Single replacements in a nanobody against a cytidylyltransferase: questions and answers

The target is 2-C-methyl-D-erythritol 4-phosphate cytidylyltransferase from Psychrosphaera.

Target sequence: MAQTFSVVIPASGIGKRMQANMAKQYLPLMNKTVLEHTIHCFLDMPQVDEVVVAIAEHDEQFATLELAKHPKIHTVLGGKERANSVFNALDYLRNKNGSWVMVHDAARPCLEQKDILNLARECFTNNHAGILATQVRDTMKRTISNSNLINKTEDRENLWHALTPQCCDVKQLHKALSEQISSDGVINPAITDEASALELAGFPVAIVAGSGKNIKITQPEDLELAEYYIKSKINEF

Starting nanobody (the binder): QVQLVESGGGLVQAGGSLRLSCAASGFTFDIKSMAWYRQAPGKEREWVAAISGNGRYTKYADSVKGRFTISRDNAKNTVYLQMNSLKPEDTAVYYCYVTLYSDYWGQGTQVTVSA

The two are predicted to dock like this:
């Protein structure tokens, strides 16, 4: 009688993020792509219903992956920005019978199932949204706008690095995003993740401390570190 | 070590039926998706069907929908492919498949459908 959830993976790479992150989710990692490792974090979990992957209109690579045939995988067309891709996936999911969703970055291949389960438990038990996060450890500086001069040091007490997955009710997130997307599809630039949309809509969102191993692949060095973390998971089992 | 052993192939007339079995060992079977692929002479290996670890979700290639049924018995660590209304174009070596951190294939079982 355990509750279940679906997963949304925005993997379209359209826009400025596409320019900065082009091919990152398709970079090779341990005989698979980064995207494949990321999706595999969820596929073996009985708590996972579907994994909805948002892909670019002209993505010819996803269908060549073996996991594209996995029975839990469903694809939707992505949009111009990450939030548009997530919205399209939620539009599909809100017509299904599930009520919970986890949205996860396409380039976070080192997520551990323990953290997924801790996040789900927090959200299900308290009936509110939640995100994985790590506490800020370094001093944080804010610059003057369009400048390299420091404006101030931010107070790091109670400050957290947001990670994914981010877990919430499908209909709540769909509504929260729809309120921040204009009729021509333009997203409010204040929306940087699912939690920020929920916050603007007035929904409570909890922090769940997660592993620092849940890195996002943004630089070549991250691939070597990701390989190390994935090998550690193999050795534990 | 991971082992996948297919059985149940053979010669059958068009319109007939066969049931393939794949006995699996060396991994936690009941959480892993399993699949069948096939390879006809002179052609590339093609995906046929897949089933989730608990059996709740299935997918089929368009060429076999409505004729083939994938199933599993987790108590026996076995995945099945029931093939009905067989056609000569279904003639192929059928392979059982699982992906863990690496891809694993069985040795294959021959299915021949005579006209």
């Amino acid at each position: 009688m355990a509750q279940t959830f679906s997963v949304v993976i925005p993997a379209s790479g359209i826009g400025k993020r596409m320019q900065a992150n082009m091919a990152k989710q398709y970079l090779p990692l341990m005989n698979k792509t980064v995207l494949e490792h990321t999706i595999h974090c969820f596929l073996d979990m009985p708590q996972v219903d579907e994994v909805v992957v948002a892909i670019a209109e002209h993505d010819e690579q996803f269908a060549t992956l073996e996991l594209a045939k996995h029975p839990k995988i469903h694809t939707v067309l992505g949009g111009k920005e990450r939030a548009n891709s997530v919205f399209n996936a939620l539009d599909y999911l809100r017509n299904k019978n599930g009520s919970w969703v986890m949205v996860h970055d396409a380039a976070r291949p080192c997520l551990e199932q323990k953290d997924i389960l801790n996040l789900a438990r927090e959200c299900f038990t308290n009936n509110h949204a939640g995100i994985l996060a790590t506490q800020v450890r370094d001093t944080m500086k804010r610059t003057i706008s369009n400048s390299n001069l420091i404006n101030k040091t931010e107070d790091r007490e109670n400050l957290w690095h947001a990670l994914t997955p981010q877990c919430c009710d499908v209909k709540q997130l769909h509504k929260a995003l729809s309120e921040q997307i204009s009729s021509d599809g333009v997203i409010n630039p204040a929306i940087t993740d699912e939690a920020s949309a929920l916050e603007l809509a007035g929904f409570p969102v909890a922090i769940v401390a997660g592993s620092g191993k849940n890195i996002k692949i943004t630089q070549p060095e991250d691939l070597e570190l990701a390989e190390y973390y994935i090998k550690s998971k193999i050795n534990e089992f | 070590q991971v082992q996948l052993v297919e059985s149940g192939g053979g010669l059958v007339q068009a319109g007939g039926s066969l049931r393939l079995s794949c006995a699996a060992s060396g991994f936690t079977f009941d959480i892993k998706s399993m699949a069948w692929y096939r390879q006809a002479p002179g052609k590339e290996r093609e995906w046929v069907a897949a089933i989730s670890g608990n059996g709740r979700y299935t997918k089929y290639a368009d060429s076999v929908k409505g004729r083939f049924t994938i199933s599993r018995d987790n108590a026996k660590n076995t995945v099945y492919l029931q093939m009905n209304s067989l056609k000569p174009e279904d003639t192929a070596v059928y392979y059982c498949y699982v992906t863990l951190y690496s891809d694993y294939w069985g040795q294959g079982t021959q299915v021949t459908v005579s006209a």

Every structure and every effect described here is computed by a structural model; the effects are likely, but none has been verified by experiment.

1. The template is always the best design so far, which here is the starting nanobody. What consequence does T99E have for the predicted binding of the binder to the target?

Result: Predicted binding becomes stronger, and the mutant becomes the new template. Residue 99 lies in CDR3. In the template, the binder's T99 hydrogen-bonds to the target's K32; in the mutant, E99 forms a salt bridge with that same lysine. A likely reason is charge: a negative side chain suits a positive partner better than a neutral one does. Two small contacts also appear in CDR1 and CDR2, with the binder's S33 now touching the target's P71 and the binder's S52 touching the target's K72.

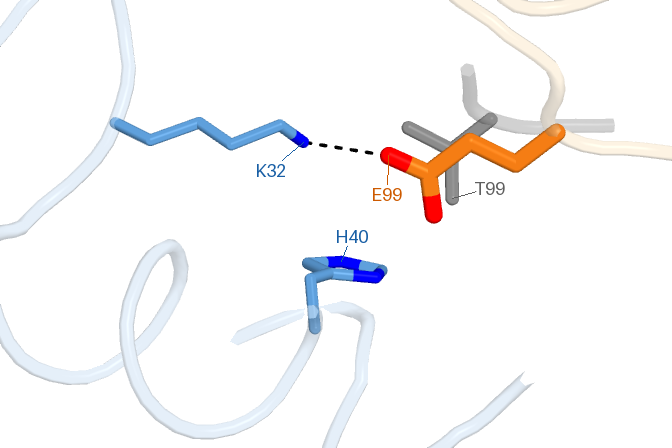
Close-up of T99E with the target's K32 and H40; the old side chain is gray, the new one orange and the target's residues blue. Each close-up shows one of several predicted models, with close polar atoms joined by dashes; the text follows the consensus of the predictions, so the two can differ.

2. Tell me if L100F compromises the predicted binding.

Result: No, predicted binding is intact, at about the template's level, so the template stays as it is. L100 is in CDR3, next to E99, and has no lasting contact with the target. The larger, aromatic F100 does find one, resting against the target's F237. The model gives this new contact no visible credit, which suggests that one more aromatic side chain against F237 is worth little here.

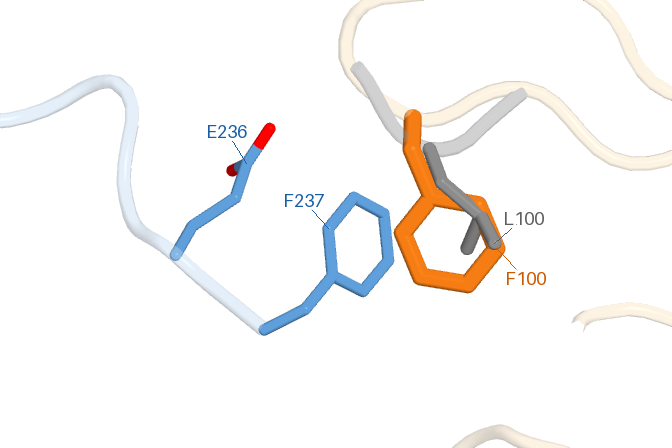
Close-up of L100F with the target's E236 and F237.

3. True or false: the S33V mutant is predicted to bind the target less tightly than the template does.

Result: True; it is predicted to bind far less tightly, and the replacement is dropped. S33 is a CDR1 residue, and in the template it sits against the target's H70 and P71. With V33 the model no longer settles on a dependable placement for the binder, so there are no new contacts to compare. Valine is bulkier than serine and has no hydroxyl; a plausible inference is that this small spot beside H70 and P71 has little tolerance for the change.

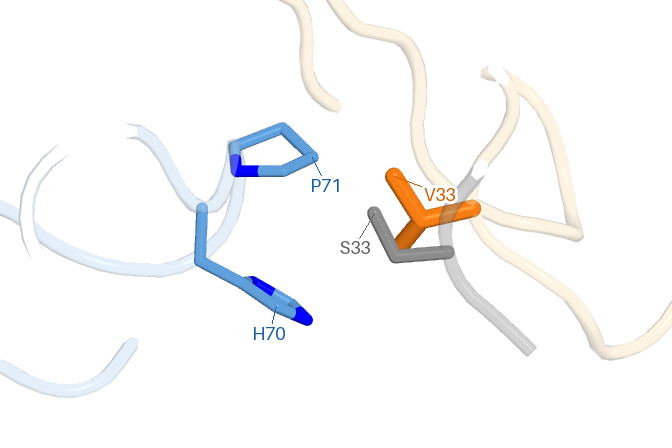
Close-up of S33V with the target's H70 and P71.

4. I'm curious, and would appreciate your insight, about whether K59I leaves the target bound more firmly, by prediction, than the template does.

Result: No, much less firmly, according to the model, and the template is kept. K59 is in CDR2. Its side chain hydrogen-bonds to the backbone of the target's A68, H70 and I73, and it also lies against the target's K69, H70 and P71. Isoleucine cannot form hydrogen bonds through its side chain, and the model finds no trustworthy pose for the mutant. The loss of those bonds probably accounts for much of the drop.

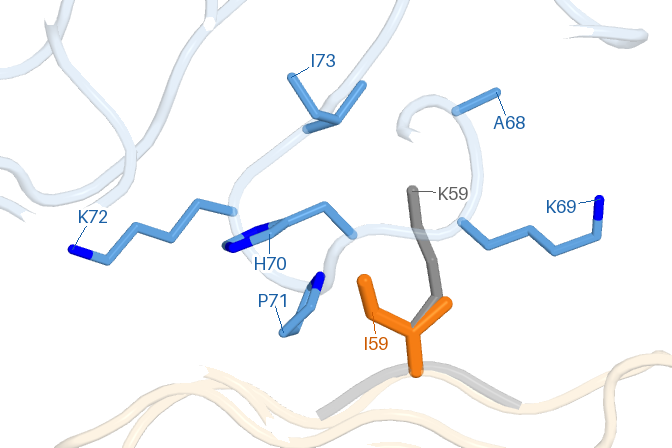
Close-up of K59I, with the mutant laid onto the earlier design's pose, and the target's A68, K69, H70, P71, K72 and I73.

5. What consequence does I51M have for the predicted binding of the binder to the target?

Result: None to speak of; predicted binding is about unchanged, and the template stands. I51 is in CDR2, but it only grazes the target's P71, and M51 does the same. Both side chains are nonpolar and of similar size, so a near-neutral result is what one would expect from so marginal a contact.

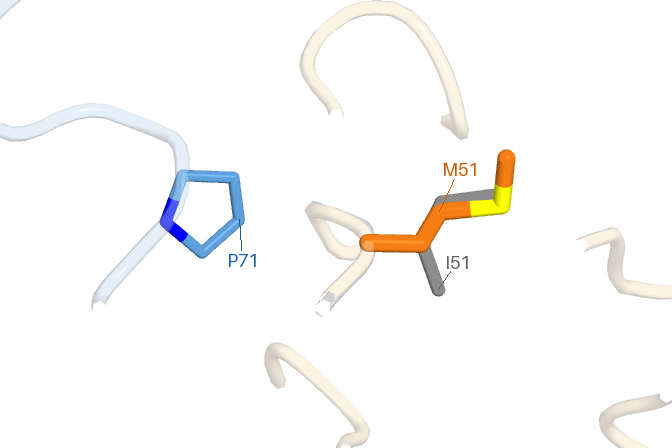
Close-up of I51M with the target's P71.

6. Tell me if Y101K compromises the predicted binding.

Result: No, predicted binding holds at about the same level, and the template does not change. Y101, in CDR3, lies against the target's I234 and F237. The flexible, positively charged K101 keeps only a faint touch on those two residues. Since so much contact is given up at so little predicted cost, the tyrosine's packing probably contributes little in this pose.

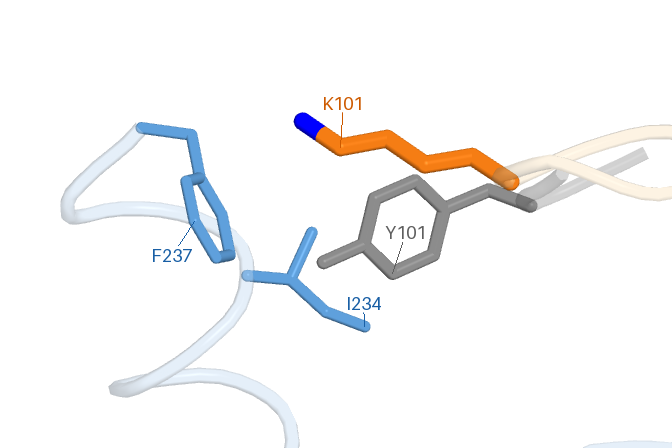
Close-up of Y101K with the target's I234 and F237.

7. True or false: the K32R mutant is predicted to bind the target less tightly than the template does.

Result: True, it is predicted to bind less tightly, by a plain margin, and the template is retained. The residue replaced is the binder's own K32, in CDR1, not the target's K32. It lies against the target's D44 and forms a salt bridge with it. R32 is also positively charged and shows the same packing and the same salt bridge. The listed contacts therefore do not explain the loss.

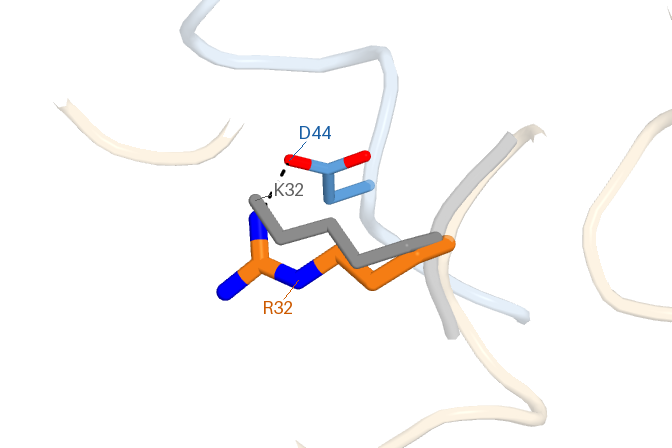
Close-up of K32R with the target's D44.

8. I'm curious, and would appreciate your insight, about whether Y101L leaves the target bound more firmly, by prediction, than the template does.

Result: No, about as firmly, in the model's estimate, so the template carries on. The template's Y101 rests on the target's I234 and F237, while the smaller L101 has no lasting contact with the target at all. Together with Y101K, this suggests that the tyrosine is not essential while the binder sits in this pose.

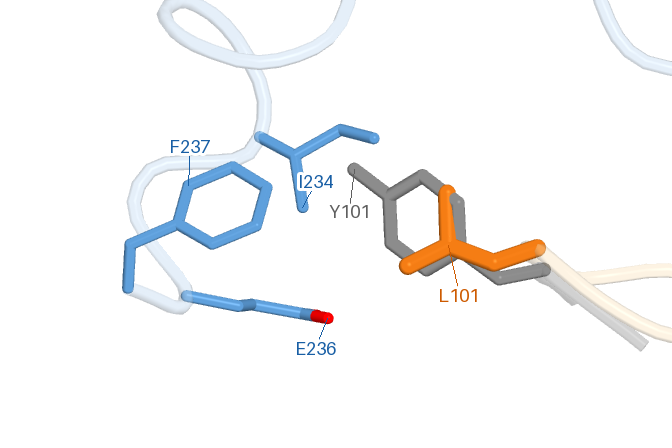
Close-up of Y101L with the target's I234, E236 and F237.

9. What consequence does Y57E have for the predicted binding of the binder to the target?

Result: Predicted binding becomes much weaker, and the replacement is not kept. Y57 is in CDR2, where it hydrogen-bonds to the target's D49 and lies against the target's D49, E50 and P71. For E57 the model offers no pose it can stand behind. The likely problem is charge: glutamate would bring a negative group to a place where the target already presents two acids.

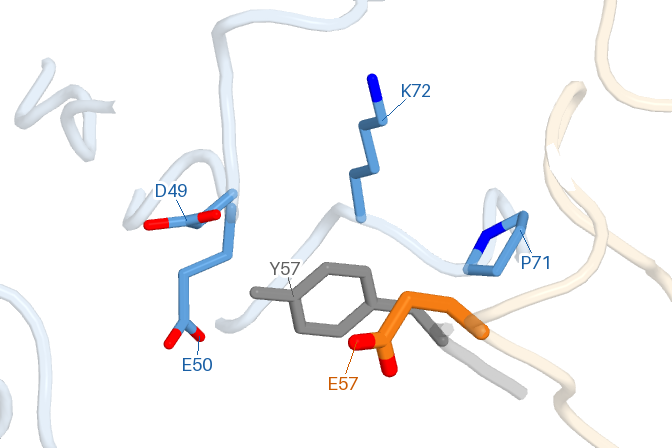
Close-up of Y57E with the target's D49, E50, P71 and K72.

10. Tell me if K59W compromises the predicted binding.

Result: Yes, predicted binding is badly compromised, and the template stays in place. This is the CDR2 lysine whose side chain hydrogen-bonds to the backbone of the target's A68, H70 and I73. Tryptophan is large and aromatic and carries no positive charge, and again the model reaches no reliable pose. Since K59I fails in the same way, neither a greasy aliphatic nor a greasy aromatic side chain seems able to stand in for the lysine.

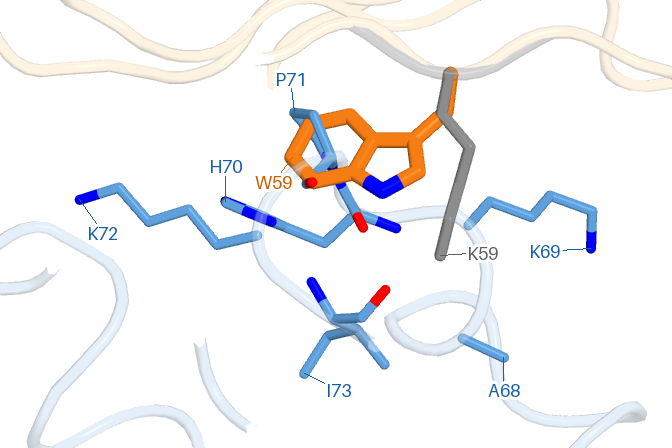
Close-up of K59W, with the mutant laid onto the earlier design's pose, and the target's A68, K69, H70, P71, K72 and I73.

11. True or false: the Y97A mutant is predicted to bind the target less tightly than the template does.

Result: False; it is predicted to bind more tightly, and it becomes the new template. Residue 97 is in CDR3, yet neither Y97 nor A97 has a lasting contact with the target, so the effect must be indirect. The whole pose shifts. The binder's F27 now meets the target's F237, its I31 meets the target's P46, and its S33 gains a hydrogen bond to the target's H70. In exchange, E99 loses its salt bridge with the target's K32, and Y101 leaves I234. Perhaps the much smaller alanine lets the binder settle differently, but the contacts do not prove it.

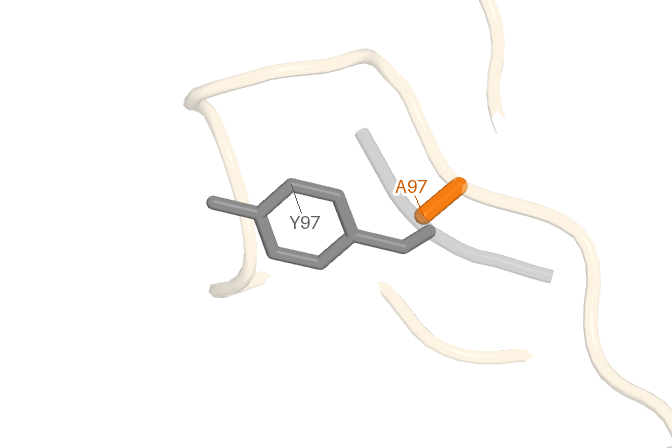
Close-up of Y97A, where no target residue is near enough to be drawn.

12. I'm curious, and would appreciate your insight, about whether S33H leaves the target bound more firmly, by prediction, than the template does.

Result: No, far less firmly, the model predicts, and the template is unchanged. H33 keeps the hydrogen bond to the target's H70 and adds one to the target's D44, but it loses P71. Elsewhere, the binder's V2 and F27 come away from the target's F237, I31 comes away from P46, and E99 ends up close to D44, which is also negative. L100 gains contact with K69, and Y101 gains a hydrogen bond to E36. Histidine is much larger than serine, so, as with S33V, added bulk is a likely culprit.

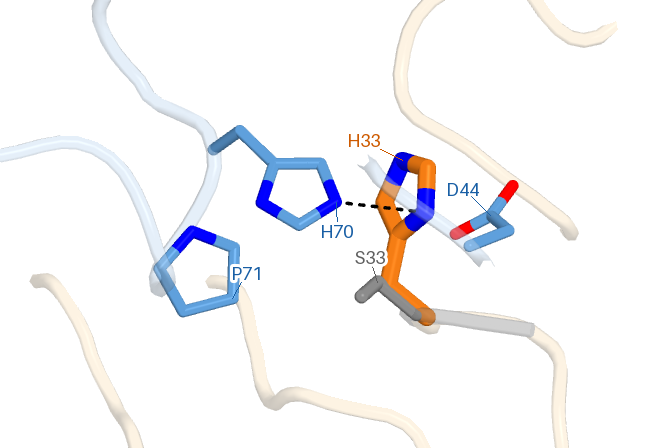
Close-up of S33H with the target's D44, H70 and P71.

13. What consequence does E99M have for the predicted binding of the binder to the target?

Result: Predicted binding becomes stronger, and the mutant becomes the new template. Since the shift that came with Y97A, E99 no longer pairs with the target's K32 and merely lies against H70. M99 touches both K69 and H70. A charge without a partner gains little at an interface, so an uncharged, flexible side chain probably suits this spot better in the new pose.

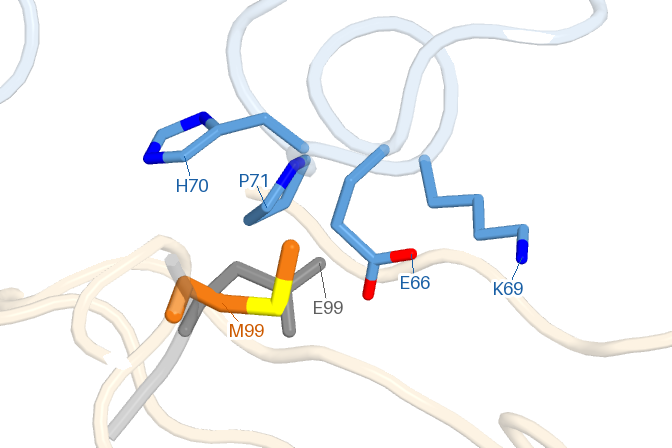
Close-up of E99M with the target's E66, K69, H70 and P71.

14. Tell me if Y104F compromises the predicted binding.

Result: No, predicted binding is intact and roughly equal, and the template remains. Y104 is in CDR3 and lies against the target's F237, as does F104. The two side chains differ only by a hydroxyl, which seems to matter little here; the aromatic ring is common to both.

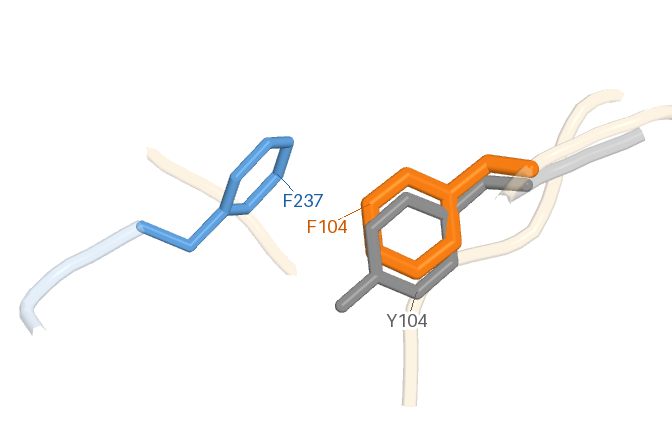
Close-up of Y104F with the target's F237.

The best design overall is therefore the E99M mutant, which differs from the starting nanobody by Y97A and T99M. Its predicted binding is far better than the start's, and the model is confident of its interface.

Final nanobody: QVQLVESGGGLVQAGGSLRLSCAASGFTFDIKSMAWYRQAPGKEREWVAAISGNGRYTKYADSVKGRFTISRDNAKNTVYLQMNSLKPEDTAVYYCAVMLYSDYWGQGTQVTVSA

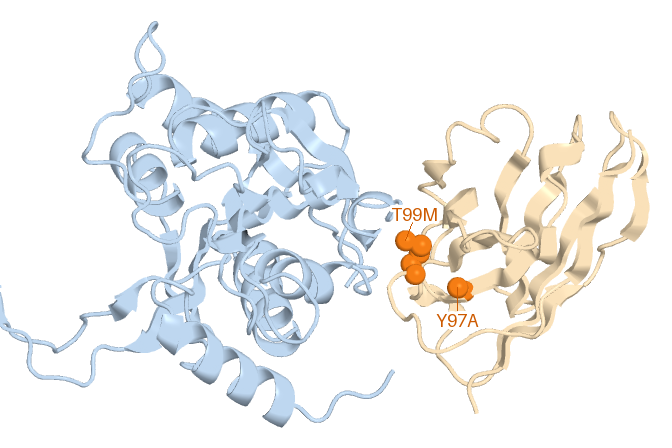
The whole final complex, with the target pale blue, the binder pale orange, and the side chains that differ from the start shown as orange spheres.

What this target wants from a binder

The predictions favor a CDR2 anchored by K59, a long, positively charged side chain that can hydrogen-bond to the target's backbone at A68, H70 and I73; both nonpolar replacements fail badly. Beside it, they favor a tyrosine at 57 and advise against a negative charge there, close to the target's D49 and E50. R56, never varied, pairs with D49 throughout.

In CDR1, they favor a small serine at 33, against H70 and P71, since both larger side chains tried there do much worse. They also favor lysine at 32, facing D44, although why arginine is poorer remains unexplained.

In CDR3, the best choice at 99 appears to depend on the pose: glutamate helps while it faces the target's K32, and methionine does better once that pairing is gone. Alanine at 97 helps without touching the target, a reminder that residues behind the interface can matter.

Positions 51, 100, 101 and 104 look tolerant of the few changes tried. The first three were tested only before the pose shifted, however, and in the final design L100 and Y101 make more contacts, with Y101 hydrogen-bonding to H40 and D44. Their tolerance may not carry over.